Mutating a minibinder against a Rhizobacter dirigent protein

The target is the dirigent protein from Rhizobacter sp. Root404.

Target sequence: MTIAPAAVAQEKFKYSFQNPPDISSVYKETHNIEVGDMPGHIVRVSSLQTVYPNPGPAPSYAGVRVKEANTVLHSDLRNGSGVTAGYIVSTLENGDKIFMEANIMLHAAPGDDGKPTIRVTQTSVITGGTGKFKGIRGVLRATSTTDLKTASRGALTEGEYYLLD

Starting binder: SIKEEIENLKEMVEILASMAQSEDLKEILKEIYEELEELEKVPDSEEKREKVEYLYSEIMNLWSEYNAIYLLIYGQILLFSEDNN

All structures and binding outcomes here are predicted rather than measured.

The first design carries S64E, E65D and Y70L. Binder S64 hydrogen-bonds to the backbone of target G80, E65 pairs with target R44, and Y70 lies against target P20 and R153. It badly underperforms the start in silico. E64 reaches target R44, S75 and T84 but gives up G80, D65 keeps its salt bridge, and L70 loses P20. Crowding acids around one arginine or removing the aromatic ring may be responsible.

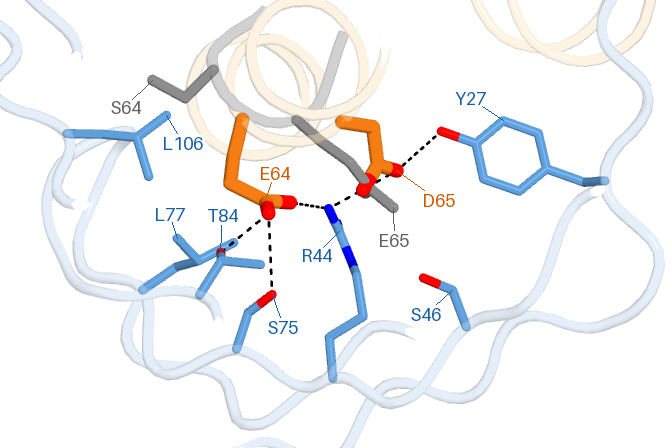
S64E and E65D near target Y27, R44 and S75, with old side chains gray, new ones orange and target residues blue. Here and below, any dashes link polar atoms that lie close in one sampled model; the text goes by what most predictions agree on, which may be fewer bonds.

Next, the starting binder receives M19V, W63P and I77A. M19 touches target A151, W63 covers target I118, T146 and L148, and I77 only grazes the target. The mutations are expected to hurt greatly, and no reliable binding arrangement emerges. Proline is the likeliest cause, since it removes a broad hydrophobic surface and tends to break a helix.

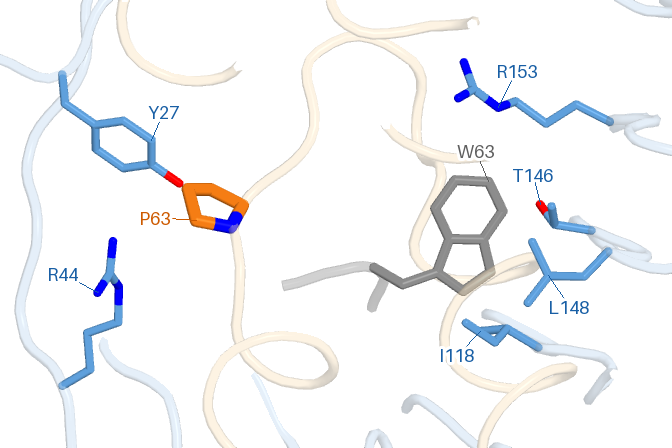
W63P laid onto the earlier design's pose, near target I118, T146 and L148.

L16K, Y56F and I77H alter residues that touch target L148, touch N79 and brush Y15, A58 and P59, respectively. This design underperforms the start in silico. K16 and F56 keep their partners, and H77 gains target E11, F13 and S60, while binder N8 and M12 lose target K115. A charge beside the nonpolar target L148 may outweigh the gains.

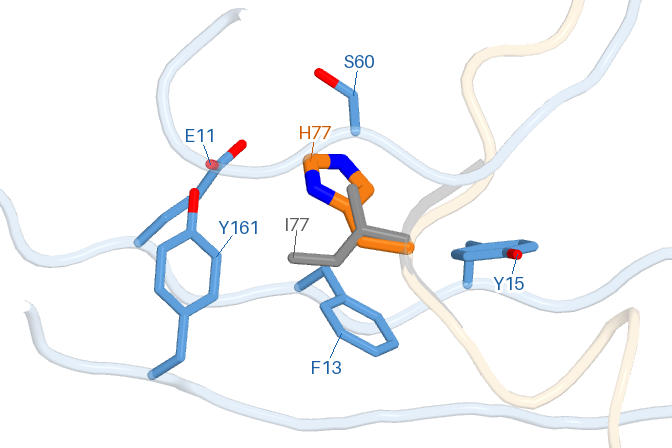
I77H near target E11, F13 and S60.

Another design combines I15F, A68H and I73E. Binder I15 contacts target K115, L148 and A151, A68 sits against target I104 and L106, and I73 meets target I23 and T50. In silico it falls far below the start. F15 loses K115, H68 loses L106, and E73 trades I23 for a hydrogen bond to target S25. Bulky or charged polar groups probably fit these largely nonpolar spots poorly.

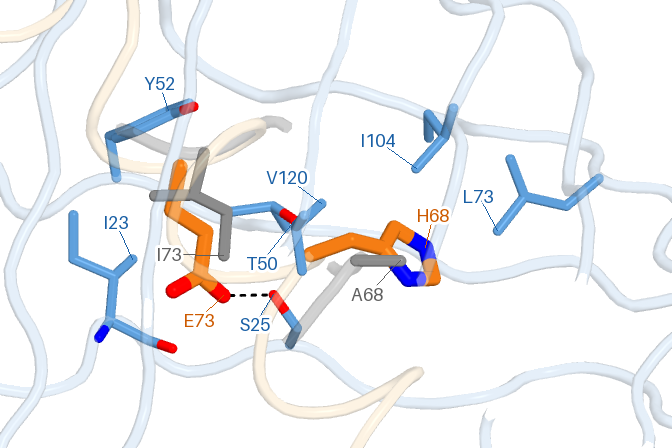
I73E and A68H near target I23, S25, T50 and I104.

S22I, L62N and N67D follow. Binder S22 and L62 have no lasting target contacts, while N67 hydrogen-bonds to target T146. The combination outperforms the start in silico and becomes the best design so far. I22 rests on target S25 and Y27, N62 hydrogen-bonds to target R44, and D67 keeps T146. Recruiting two idle positions plausibly helps, though the mutations cannot be credited separately.

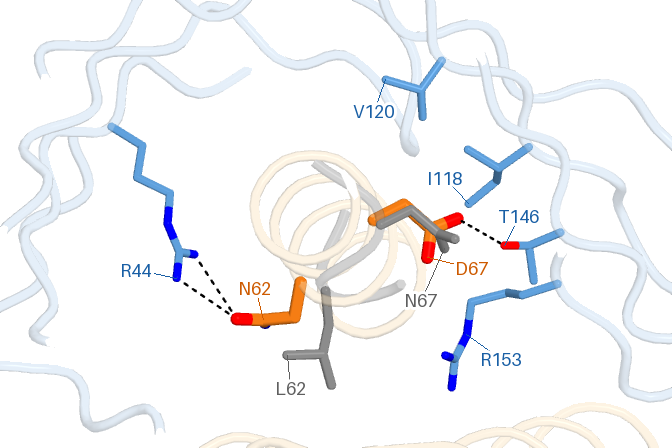
N67D and L62N near target R44, T146 and R153.

Onto that background go N61Q, G75L and L79H. Binder N61 hydrogen-bonds to the target backbone at G40, N79 and G80, the G75 backbone bonds to target T157, and L79 skims target E11. Together they are expected to hurt severely. L75 and H79 both find target Y15, but L75 loses T157 and Q61 loses all of asparagine's hydrogen bonds. The longer amide probably overshoots those backbone groups.

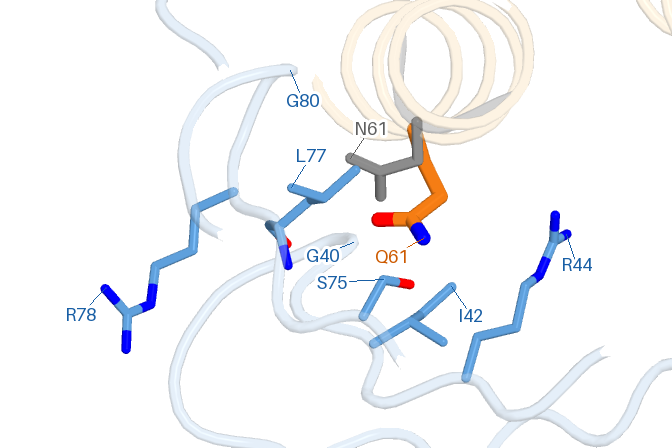
N61Q near target G40, L77 and G80.

The next design has S57D, E65D and A68G. Binder S57 hydrogen-bonds to target N79, E65 engages target Y27, R44, S46 and L73, and A68 touches target I104. It greatly underperforms the best design so far in silico, with no trustworthy placement on the target. Glycine may loosen the helix and remove useful packing, but contacts cannot confirm this.

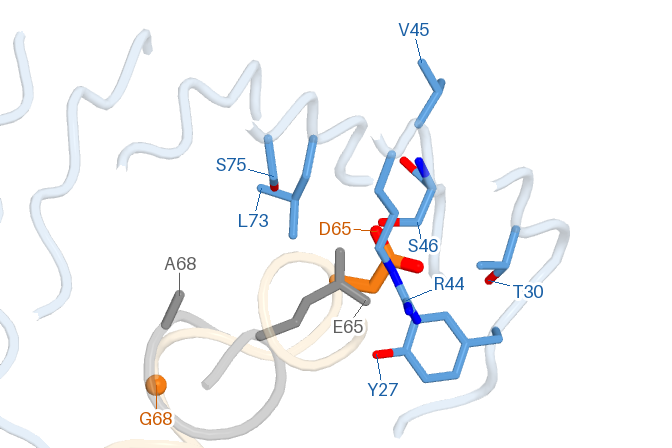
E65D and A68G laid onto the earlier design's pose, near target Y27, R44 and L73.

M19F, L71Q and G75E replace a methionine on target A151 and S152, a leucine on target V120 and A142 through S144, and the glycine bonded to target T157. Predicted performance is about unchanged, and the mutations are not kept. F19 adds target T146 and R153, Q71 hydrogen-bonds to S144, and E75 reaches target L140 and the R141 backbone. Position 71 apparently accepts a polar group that has a partner.

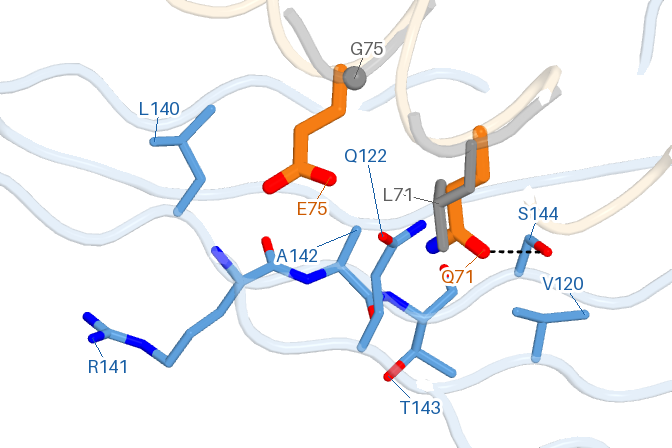
L71Q and G75E near target V120, L140, R141 and S144.

Then come I15E, E65D and I77L. Binder I15 lies on target K115, L148 and A151, E65 pairs with target R44, and I77 now contacts target Y15, I23 and P57 through P59. This design ties the best design so far in silico and is set aside. E15 swaps packing for a salt bridge to K115, D65 retains R44, and L77 retains P57 and A58. E65D is tolerable here, suggesting that its companions drove the earlier losses.

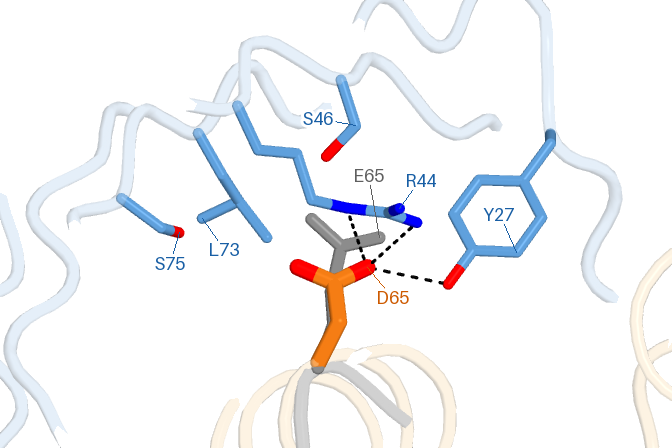
E65D near target Y27, R44 and S46.

L71D, I73T and I77Q change binder residues that rest on target V120 and A142 through S144, on I23 and T50, and on the P57 loop, respectively. The set is expected to hurt. D71 hydrogen-bonds to S144, T73 keeps T50 and bonds through its backbone to target Y52, and Q77 touches only target Y15. Making all three polar probably sacrifices too much packing.

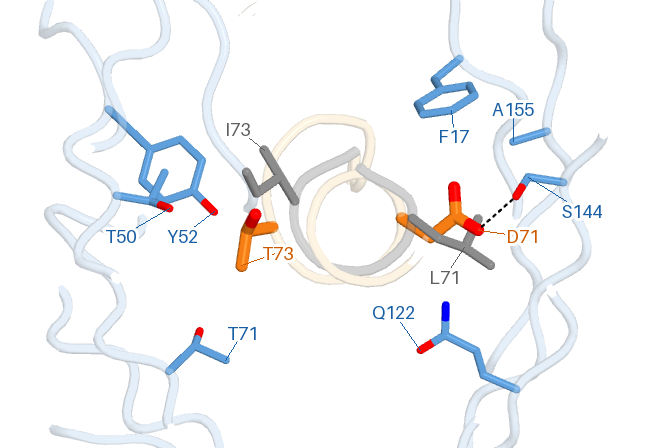
L71D and I73T near target T50, Y52 and S144.

In the design with I15L, L72A and I77Y, the original residues contact target K115, L148 and A151, then I104 and Q122, and the P57 loop, respectively. No real change is predicted, so the best design so far stands. L15 makes only faint contact, A72 bonds through its backbone to Q122, and Y77 covers the loop plus target P21 and I23. The ring may offset packing lost elsewhere.

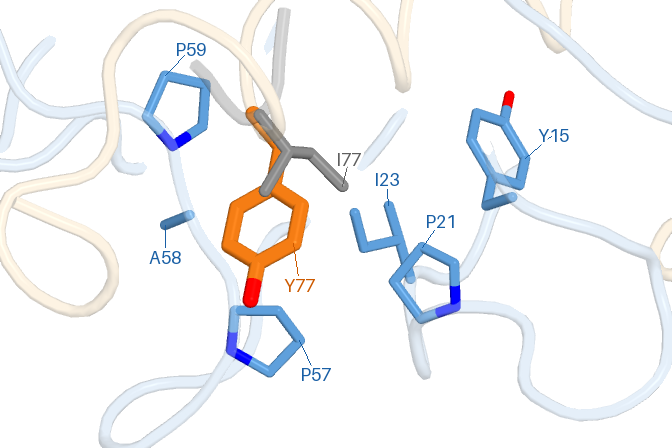
I77Y near target P21, I23 and P57 through P59.

S64L, L78E and N85T come next. Binder S64 hydrogen-bonds to target G80, L78 touches target F13, and N85 has no stable partner. In silico, the design underperforms the best design so far. L64 meets target L77 and L106 but loses the hydrogen bond, E78 shifts to target Y15, and T85 stays free. Both serine replacements forfeit G80, which suggests that the small hydroxyl matters.

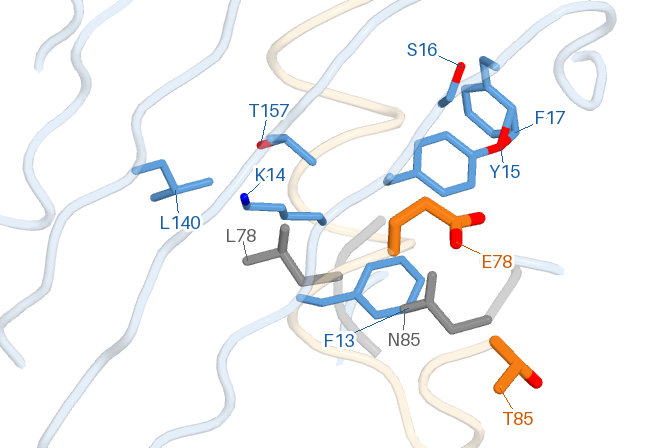
L78E and N85T, with target F13, Y15 and F17 drawn.

A20V, M60R and Q76K are made together. Binder A20 has no regular contact, M60 lies against target N79, P116 and I118, and Q76 against target P59 and M100. They are expected to hurt substantially, and the complex has no dependable predicted arrangement. Long, positively charged side chains may be unwelcome on these mostly nonpolar patches.

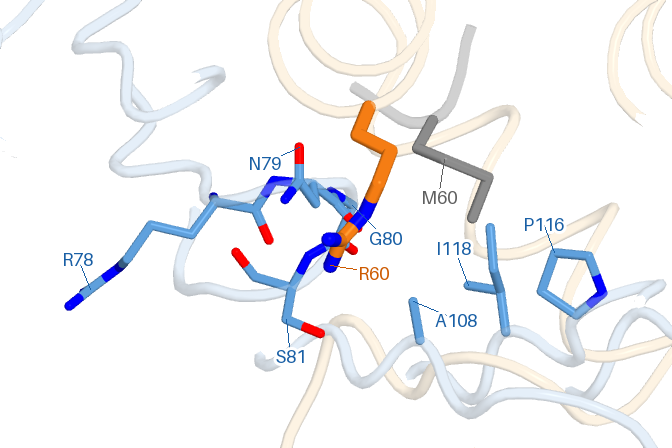
M60R laid onto the earlier design's pose, near target N79, P116 and I118.

Another design brings D24L, L71D and I73F. Binder D24 touches target Y27 and bonds to its backbone, L71 lies on target V120 and A142 through S144, and I73 on target I23 and T50. It outperforms the best design so far in silico and takes its place. L24 stays against Y27, D71 bonds to S144 and forms a salt bridge with target R153, and F73 spans target T50, A69 and I88. L71D also appeared in a losing design without that salt bridge, so its value probably depends on its neighbors.

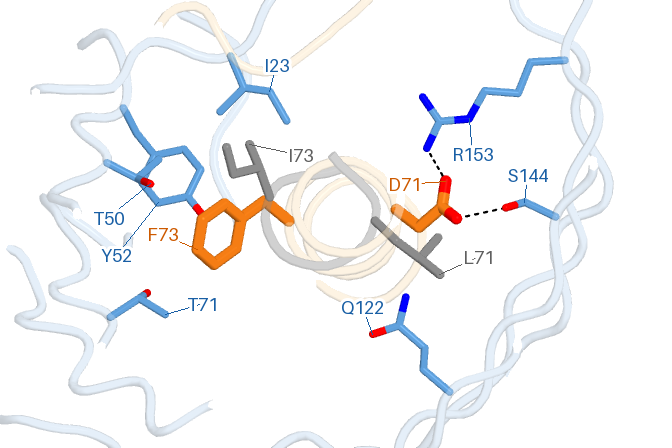
L71D and I73F near target T50, S144 and R153.

That design then receives L24T, Y56L and Y74V. Binder L24 touches target Y27, Y56 grazes target N79, and Y74 contacts target Y15, F17, P20 and P21. The mutations are expected to hurt sharply. T24 keeps Y27, L56 has no consistent partner, and V74 retains only P21. Losing the ring among target aromatics and prolines is the likeliest explanation.

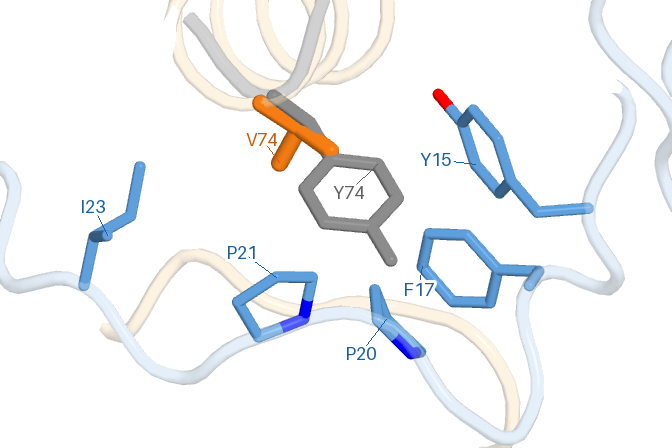
Y74V near target Y15, F17, P20 and P21.

The best design overall carries S22I, D24L, L62N, N67D, L71D and I73F. It outperforms the start in silico, and its interface is predicted with confidence.

Final binder: SIKEEIENLKEMVEILASMAQIELLKEILKEIYEELEELEKVPDSEEKREKVEYLYSEIMNNWSEYDAIYDLFYGQILLFSEDNN

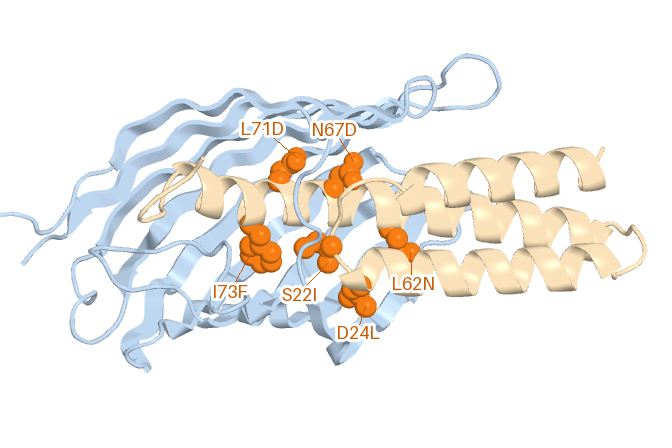
The final complex, with the target pale blue, the binder pale orange and side chains that differ from the start as orange spheres.

The predictions favor a binder whose third helix carries the interface, though every mutation was tested in combination. On the polar side, they favor N61 and a small S64 for the target backbone around G80, N62 and an acid at 65 for target R44, and aspartates at 67 and 71 for target T146, S144 and R153.

For packing, they favor M60 and W63 near target P116 and I118, a small A68 against target I104, F73 against target T50 and I88, and Y70 and Y74 near target F17 and P21. Position 77 appears to accept isoleucine, leucine or tyrosine beside the target's P57 loop. The predictions argue against proline or a new glycine in the middle of this helix, larger residues at 61, 64 or 68, positive charges at 60 and 76, a polar residue at 73, and removal of the aromatic rings at 63, 70 and 74.